# Reading a Mixed Surface: A Nanobody Against a Post-transcriptional Regulator

A surface that is partly greasy and partly charged poses an awkward problem for a binder. Its hydrophobic residues reward close, oily packing, while the acidic and basic side chains around them penalize a partner that buries the wrong charge or leaves a polar group unsatisfied. The target here, a post-transcriptional regulator from Bacillales, presented such a site, and the binder was a nanobody, which met it mainly with its three variable loops (CDRs). The structures and the outcomes below were all computed; none was measured in an assay.

Target sequence: MPEHELMQCIEELCNSKAREFRMYGYENVTGEQVWACVSENYRRGWPRLNRLVNDIISLKANRFMNWLMLSVYKDDDDKNEKK

Starting nanobody: QVQLQESGGGLVQAGGSLRLSCAASGSGVLIVRVGWYRQAPGKEREQVAGIEINDPITYADSVKGRFTISRDNDTVYLQMNSLKPEDTAVYYCAAKVSPPFPGHEPTTYWGQGTQVTVSS

Backbone model:
Amino acid sequence: MPEHELMQCIEELCNSKAREFRMYGYENVTGEQVWACVSENYRRGWPRLNRLVNDIISLKANRFMNWLMLSVYKDDDDKNEKK
Amino acid sequence: QVQLQESGGGLVQAGGSLRLSCAASGSGVLIVRVGWYRQAPGKEREQVAGIEINDPITYADSVKGRFTISRDNDTVYLQMNSLKPEDTAVYYCAAKVSPPFPGHEPTTYWGQGTQVTVSS
């Protein structure tokens, strides 16, 4: 599979998960946030493809929202940015 | 940022074996390919073997049947058998990173290298 097609597939999976969360009422969720959440646990950055796909598909809203809240606090601590 | 650390190099007699390891670290990135490269003094660096995230493997013709690339969850290996003096070089691992979403220009990160010396 060409690399750019793989990247497009990953983007579509993340965007689909973000739409799922928006359907549950979580406004302003993006596919980029889903990716950042899923990939945080890849310390070495080298998951097998099936683990990567499963991690995106199986991500639950409560786990994502907990991650998002902690990320906002970390950004405020590291930067002088408004949210 | 990806950091790569090679290990397992050394001195071995011709016909011997060595196993190289490449440990990658970094968060929030996606490594899509790891390759092993080698460079002998005064020569250009050449690809020896590569493995992609979906498991396609490639080898240089000069090492086919003698070298085997593999991975576990965190580490990429190069098993080198039937070593020849011509295999003497610094061996580098390299990781290609292609994150999804905007700003996904592919970037290759290189390790510091590990010396392999094969004596006759």
């Amino acid at each position: 599979m060409p690399e750019h097609e793989l990247m497009q597939c990953i983007e579509e999976l993340c965007n689909s998960k973000a739409r799922e969360f928006r359907m549950y009422g979580y406004e302003n969720v993006t596919g980029e946030q889903v990716w950042a959440c899923v990939s945080e646990n890849y310390r070495r950055g080298w998951p097998r493809l099936n683990r990567l796909v499963n991690d995106i598909i199986s991500l639950k809203a409560n786990r994502f929202m907990n991650w998002l809240m902690l990320s906002v606090y970390k950004d405020d601590d590291d930067k002088n940015e408004k949210k | 940022q990806v950091q790569l650390q090679e290990s397992g190099g050394g001195l071995v007699q011709a016909g011997g074996s060595l196993r190289l390891s490449c440990a990658a670290s970094g968060s929030g990135v996606l490594i899509v390919r790891v390759g092993w490269y080698r460079q002998a003094p005064g020569k250009e660096r050449e690809q020896v073997a590569g493995i992609e995230i979906n498991d396609p493997i490639t080898y240089a013709d000069s090492v086919k049947g003698r070298f085997t690339i593999s991975r576990d969850n965190d580490t990429v290996y190069l098993q080198m058998n039937s070593l020849k003096p011509e295999d003497t070089a610094v061996y580098y691992c390299a990781a290609k990173v292609s994150p999804p979403f905007p700003g996904h220009e592919p970037t290759t990160y290189w390790g510091q290298g590990t010396q392999v010396t094969v004596s006759s």

Residues were numbered sequentially along each chain, not by an antibody scheme. On the target, Leu6, Met7, Ile10, Trp35 and Trp46 supplied much of the greasy surface. Glu3, Glu11 and Glu32 were acidic, and Arg43, Arg44 and Arg48 basic. Each design below changed the incumbent, the best design so far.

## The CDR3 Arm and the Acidic Residues

The first design combined p.Asp55Phe in CDR2 with p.Phe101Arg in CDR3. In the starting nanobody, Asp55 formed a salt bridge with target Arg48. Phe101 packed against Glu11, Cys14, Gly31, Glu32 and Trp35, and its backbone hydrogen-bonded to Glu11. The pair was predicted to be strongly deleterious, so the start remained the incumbent. The model gave no trustworthy placement for either new residue. One likely reason is that an ionic contact and a large aromatic contact were given up together, though the two effects could not be separated.

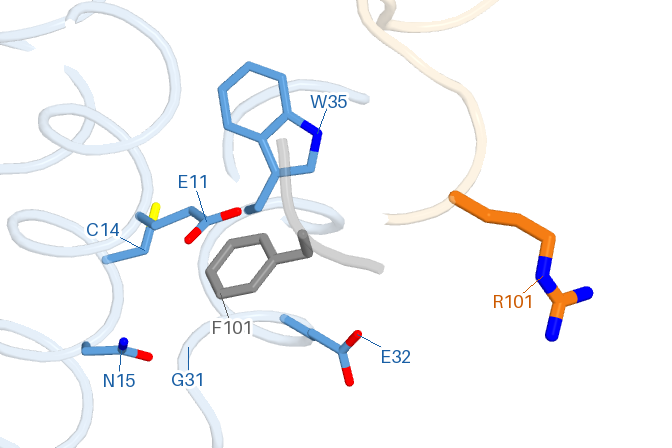
Close-up of p.Phe101Arg laid onto the earlier design's pose, with the old side chain in gray, the new one in orange and target residues Glu11, Cys14, Asn15, Gly31, Glu32 and Trp35 in blue. Here and below, any dashes link polar atoms that lie close in one sampled model; some don't hold up in repeat predictions, and the text doesn't count them.

Next came p.Lys96Arg, alone, in CDR3. Lys96 packed on target Glu3 and formed a salt bridge with it. The mutation was expected to enhance affinity, and this design became the incumbent. Arg96 kept both contacts. Arginine carries the same positive charge on a larger group, which may have suited the acidic partner better.

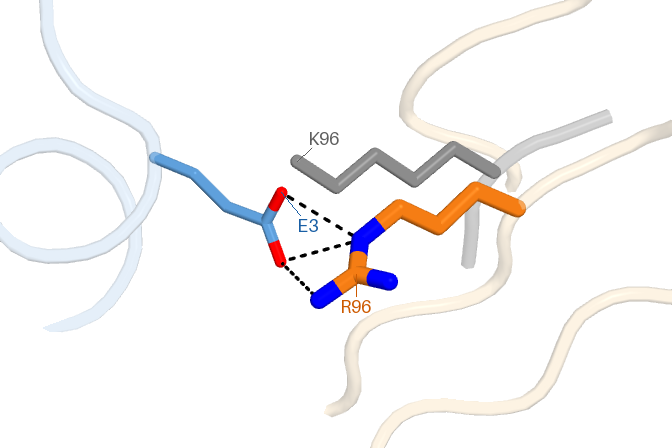
Close-up of p.Lys96Arg beside target residue Glu3.

The third design carried p.Arg33Gly in CDR1. In the incumbent, Arg33 also formed a salt bridge with target Glu3. Its replacement was predicted to be strongly deleterious and was not kept. Gly33 had no reliable modelled position. Glycine has no side chain, so the loss of positive charge near Glu3 is a reasonable inference.

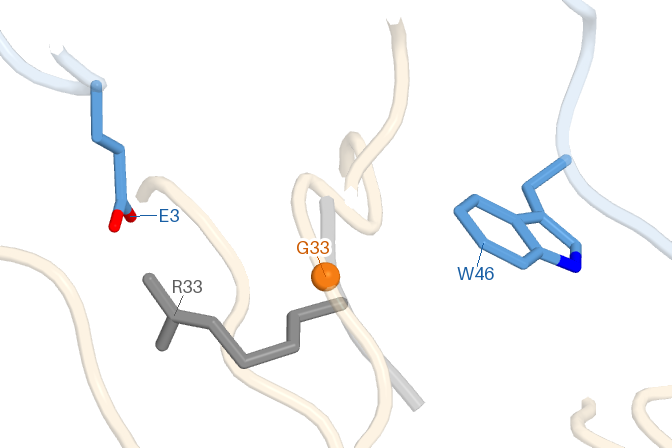
Close-up of p.Arg33Gly, with target residues Glu3 and Trp46.

## CDR1 and CDR2 Across the Greasy Surface

Two mutations followed together: p.Leu30Met in CDR1 and p.Glu52Ala in CDR2. Leu30 packed on target Trp35 and Pro47, while Glu52 made only slight contact with Trp46. The design was expected to reduce affinity, and the incumbent stood. Met30 packed on Met7, Trp35 and Leu52, and Ala52 still only grazed Trp46. These contacts did not explain the decline, nor did the pair show which mutation was responsible.

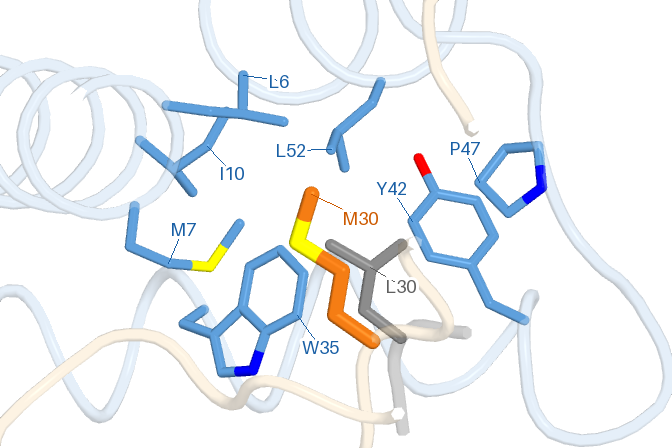
Close-up of p.Leu30Met, with target residues Leu6, Met7, Ile10, Trp35, Tyr42, Pro47 and Leu52.

Another pair joined p.Val32Tyr in CDR1 to p.Pro99Tyr in CDR3. Val32 lay lightly against target Glu3, Met7 and Trp46, and Pro99 made slight contact with Met7. Together the mutations were predicted to be strongly beneficial, and the design took over as incumbent. The side chain of Tyr32 hydrogen-bonded to the backbone of Met1 and packed on Glu3 and Leu6. Tyr99 hydrogen-bonded to Glu32 and packed on it and on Trp35. Tyrosine offers both an aromatic ring and a polar hydroxyl, which plausibly suited this mixed surface, but the gain could not be divided between the two positions.

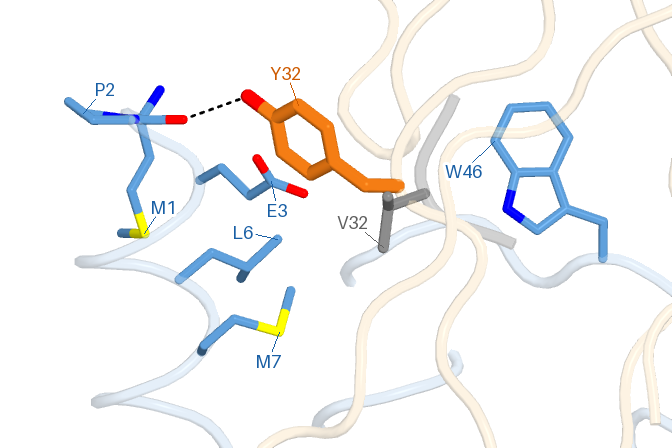
Close-up of p.Val32Tyr, with target residues Met1, Pro2, Glu3, Leu6, Met7 and Trp46.

With both tyrosines in place, p.Leu30Met returned, now alongside p.Ile53Trp in CDR2. Leu30 packed on target Met7, Ile10, Trp35 and Leu52; Ile53 packed on Trp46 and Leu49. This combination was expected to reduce affinity and was set aside. Met30 kept Met7 and Ile10 and reached Pro47, but lost Trp35 and Leu52. Trp53 packed on Leu6 and Leu49, no longer on Trp46. The much larger Trp53 may have fitted less well, although Met30 could have contributed.

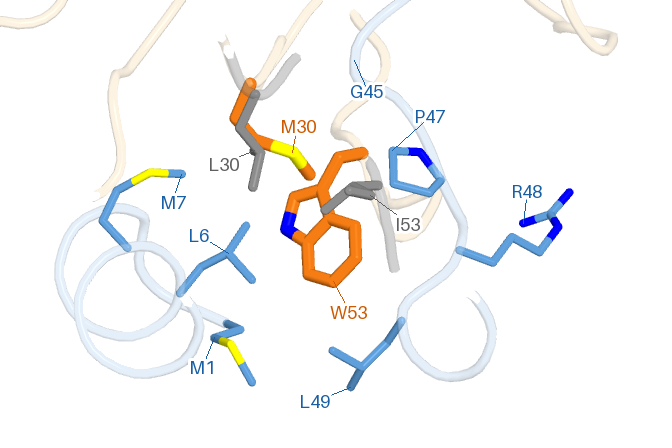
Close-up of p.Ile53Trp and p.Leu30Met, with target residues Met1, Leu6, Met7, Gly45, Pro47, Arg48 and Leu49.

## Pro106, Arg33 and Leu30

The next design changed a single CDR3 residue, p.Pro106Gln. Pro106 made only slight contact with target Glu3. Even so, the mutation was predicted to be strongly deleterious, and the incumbent was retained. Gln106 actually packed on Glu3, while several CDR1 contacts elsewhere disappeared. The local contacts did not account for so large a drop; the loss of proline's rigidity is one possibility.

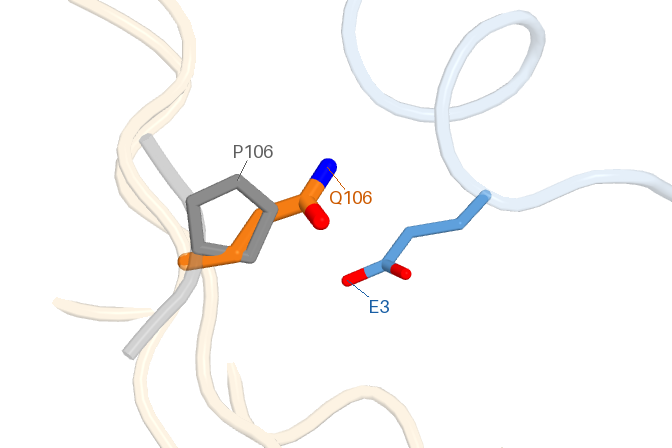
Close-up of p.Pro106Gln beside target residue Glu3.

Position 33 was then revisited with p.Arg33Pro. In this incumbent, Arg33 was modelled with only light contact to target Trp46, not the earlier salt bridge to Glu3. A large reduction in affinity was expected, and the mutation was not carried forward. Pro33 held no steady contact with the target. As with glycine, a positive charge was lost, but the slight contact it replaced could not by itself explain the size of the effect.

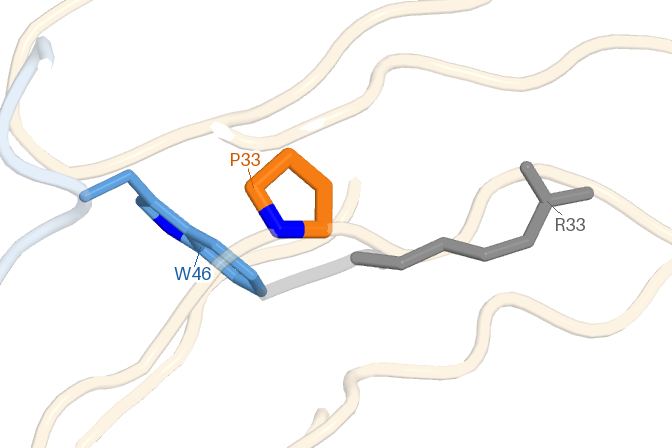
Close-up of p.Arg33Pro beside target residue Trp46.

The following design tested p.Leu30Tyr on its own. Leu30 packed on target Met7, Ile10, Trp35 and Leu52. The mutation was predicted to be deleterious, and leucine stayed. Tyr30 packed on Met7, Trp35, Pro47 and Leu52, but not on Ile10. The larger, more polar side chain may have been less at home on this greasy surface than leucine.

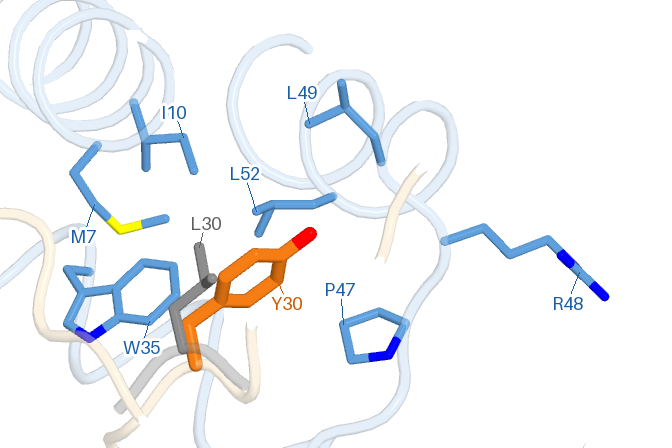
Close-up of p.Leu30Tyr, with target residues Met7, Ile10, Trp35, Pro47, Arg48, Leu49 and Leu52.

## The CDR3 Tip and Its Neighbours

Two adjacent CDR3 residues changed next, through p.Tyr99Trp and p.Pro100Ile. Tyr99 hydrogen-bonded to target Glu32 and packed on Glu32 and Trp35; Pro100 packed on Met7, Ile10 and Trp35. The pair was predicted to be strongly deleterious and was dropped. Trp99 made only slight contact with Met7, whereas Ile100 kept its predecessor's contacts and added Glu11. The loss of the contacts around Glu32 and Trp35 was the likelier cause, though no design separated the two mutations.

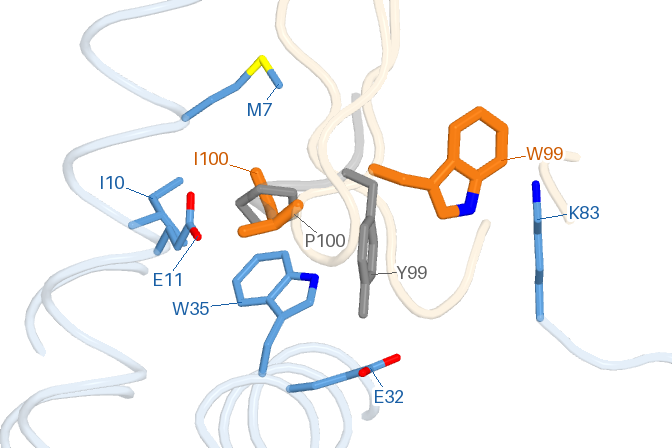
Close-up of p.Pro100Ile and p.Tyr99Trp, with target residues Met7, Ile10, Glu11, Glu32, Trp35 and Lys83.

A CDR1 and CDR2 pair came after it: p.Tyr32His and p.Ile53Leu. Tyr32 hydrogen-bonded through its side chain to the backbone of target Met1 and packed on Glu3 and Leu6. Ile53 packed on Trp46 and Leu49. Affinity was expected to fall, so the incumbent was unchanged. His32 hydrogen-bonded to Glu3 and packed on Glu3, Leu6 and Met7, while Leu53 packed on Arg48 and Leu49. The loss of hydrophobic packing on Trp46 may have mattered, but the histidine could not be cleared of blame.

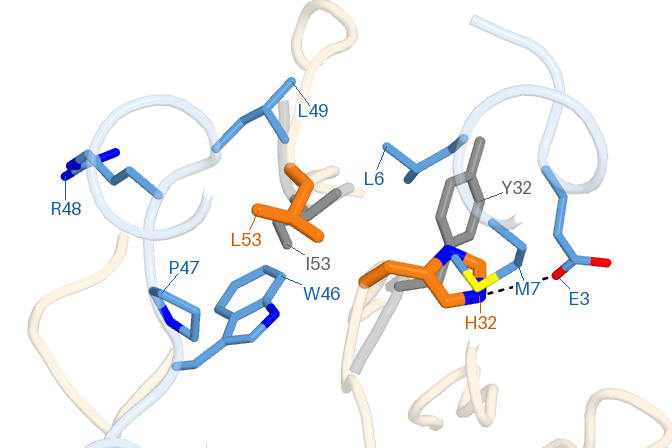
Close-up of p.Ile53Leu and p.Tyr32His, with target residues Glu3, Leu6, Met7, Trp46, Pro47, Arg48 and Leu49.

Position 100 then changed alone, by p.Pro100Glu. Pro100 packed on target Met7, Ile10 and Trp35. The outcome was predicted to be strongly deleterious, and proline was retained. Glu100 could not be placed with confidence. A negative charge among hydrophobic residues, with acidic Glu11 and Glu32 nearby, is an unfavorable prospect and probably explains the result.

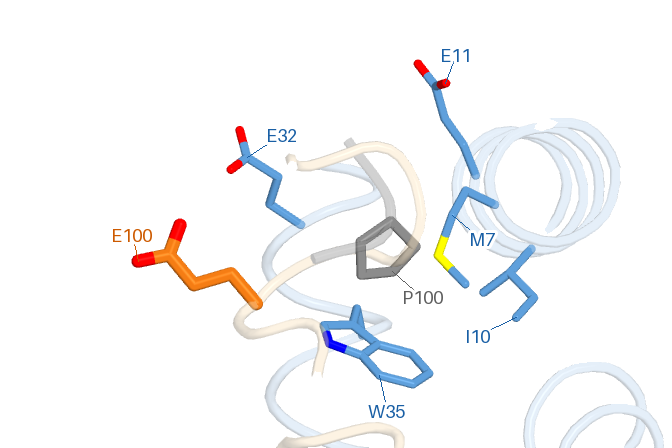
Close-up of p.Pro100Glu laid onto the earlier design's pose, with target residues Met7, Ile10, Glu11, Glu32 and Trp35.

The next design paired p.Gly26Gln in CDR1 with p.Tyr99His in CDR3. Gly26 shared a backbone-to-backbone hydrogen bond with target Tyr42, and Tyr99 had its hydrogen bond to Glu32 and its packing on Glu32 and Trp35. The pair was predicted to be neutral, and the incumbent was kept. Gln26 formed backbone hydrogen bonds with Tyr42 and Arg43 and also packed on Tyr42. His99 packed only on Trp35. Gains at one position may have offset losses at the other.

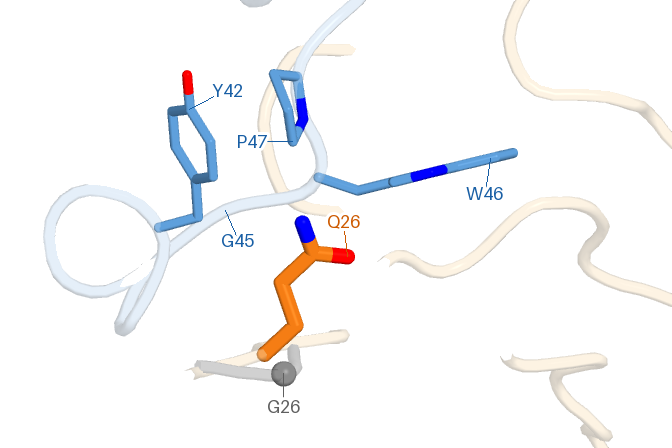
Close-up of p.Gly26Gln, with target residues Tyr42, Gly45, Trp46 and Pro47.

Next, p.Val29Trp in CDR1 was combined with p.Phe101Asn in CDR3. Val29 made slight contact with target Trp35 and Ser39, while Phe101 packed on Glu11, Cys14, Gly31, Glu32 and Trp35. The design was expected to reduce affinity greatly and went no further. Trp29 packed on Arg44 and Gly45, but Asn101 kept only Glu32. Replacing a large aromatic residue with a small polar one probably cost much of the packing, though Trp29 may have added to the harm.

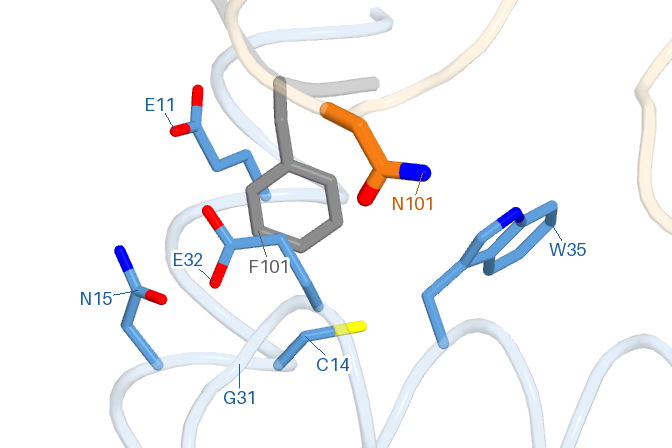
Close-up of p.Phe101Asn, with target residues Glu11, Cys14, Asn15, Gly31, Glu32 and Trp35.

## The Glu3 Corner and the CDR2 Edge

Two more CDR3 neighbours changed together, by p.Val97Gly and p.Ser98Arg. Val97 had no steady contact with the target; Ser98 hydrogen-bonded to target Glu3 and packed on Met7. The pair was predicted to be beneficial and became the incumbent. Gly97 still touched nothing steadily, while Arg98 formed a salt bridge with Glu3 and kept Met7. The added positive charge opposite Glu3 is the likely reason, although the glycine's share was not isolated.

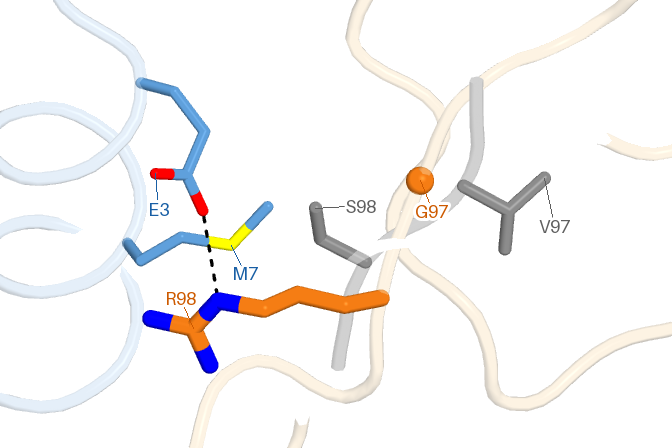
Close-up of p.Ser98Arg and p.Val97Gly, with target residues Glu3 and Met7.

In CDR2, p.Glu52Ser was joined by p.Asn54Ala. Glu52 lay lightly against target Trp46, and Asn54 packed on Leu49. The design was expected to reduce affinity and did not replace the incumbent. Ser52 still made slight contact with Trp46, and Ala54 now only brushed Met1 and Leu49. Alanine's smaller side chain may have weakened the packing on Leu49, but serine's effect remained unknown.

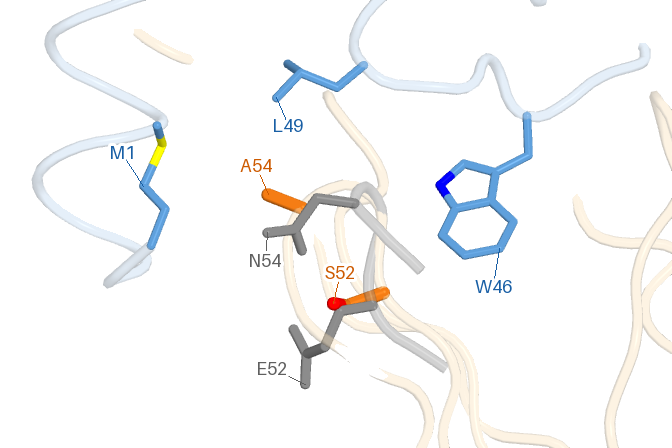
Close-up of p.Asn54Ala and p.Glu52Ser, with target residues Met1, Trp46 and Leu49.

One further pair comprised p.Ile31Ala in CDR1 and p.Glu52Trp in CDR2. Ile31 packed on target Trp46 and hydrogen-bonded to it through its backbone; Glu52 again made only light contact with Trp46. The pair was predicted to be strongly deleterious and was rejected. Neither new residue had a reliable modelled position. Alanine's smaller side chain offers less hydrophobic surface to Trp46, a possible cause that the bulky Trp52 left unproven.

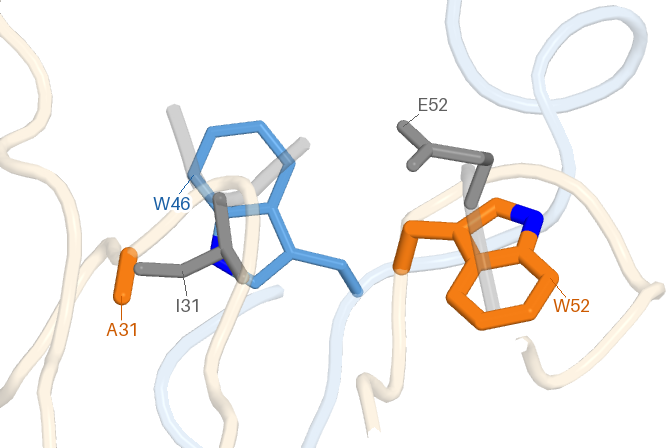
Close-up of p.Ile31Ala and p.Glu52Trp beside target residue Trp46.

The overall best was therefore the design that added p.Val97Gly and p.Ser98Arg to p.Lys96Arg, p.Val32Tyr and p.Pro99Tyr. Compared with the start, it was predicted to be strongly beneficial.

Best nanobody: QVQLQESGGGLVQAGGSLRLSCAASGSGVLIYRVGWYRQAPGKEREQVAGIEINDPITYADSVKGRFTISRDNDTVYLQMNSLKPEDTAVYYCAARGRYPFPGHEPTTYWGQGTQVTVSS

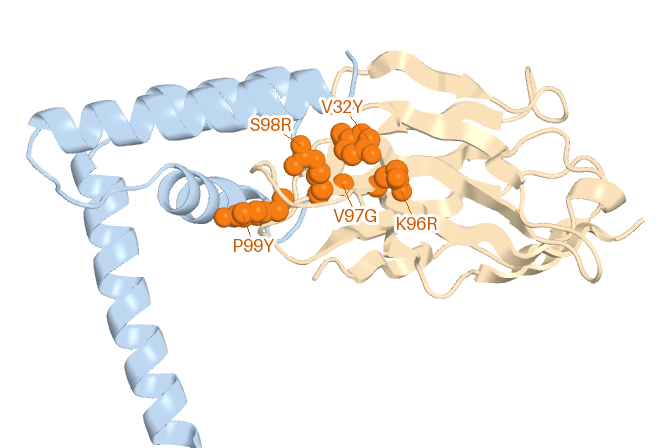
The whole final complex, with the target in pale blue, the binder in pale orange and the side chains that differ from the start as orange spheres.

## What This Target Wanted from a Binder

The predictions favored a greasy core. Leu30 met Leu6, Met7, Ile10 and Trp35; tyrosine was worse there on its own, and methionine was worse in two pairs. Ile31 and Ile53 covered Trp46, and the changes tried at each were unfavorable, though always in company. Pro100 and Phe101 belonged to the same core. A negative charge at 100 was strongly disfavored, and polar or charged replacements at 101 appeared only in poor pairs.

Around that core, the predictions favored positive charge facing Glu3. Arg96 improved on lysine, and Arg98 formed the salt bridge in the final model, where Arg96 was no longer among the clear contacts. Arg33 was best left alone, although its modelled contacts did not fully explain why. Asp55 faced Arg48 with the opposite charge and was worth keeping, with the caution that its only replacement came in a pair.

Tyrosine was favored at 32 and 99, where aromatic and polar contacts could be combined. Histidine at 99 was tolerated alongside Gln26, while tryptophan there appeared in a poor pair. Pro106 was also best kept, for reasons its contacts did not reveal. Above all, the predictions warned against placing acidic groups in the greasy core, and against judging a residue's importance only by how much of the target it touched.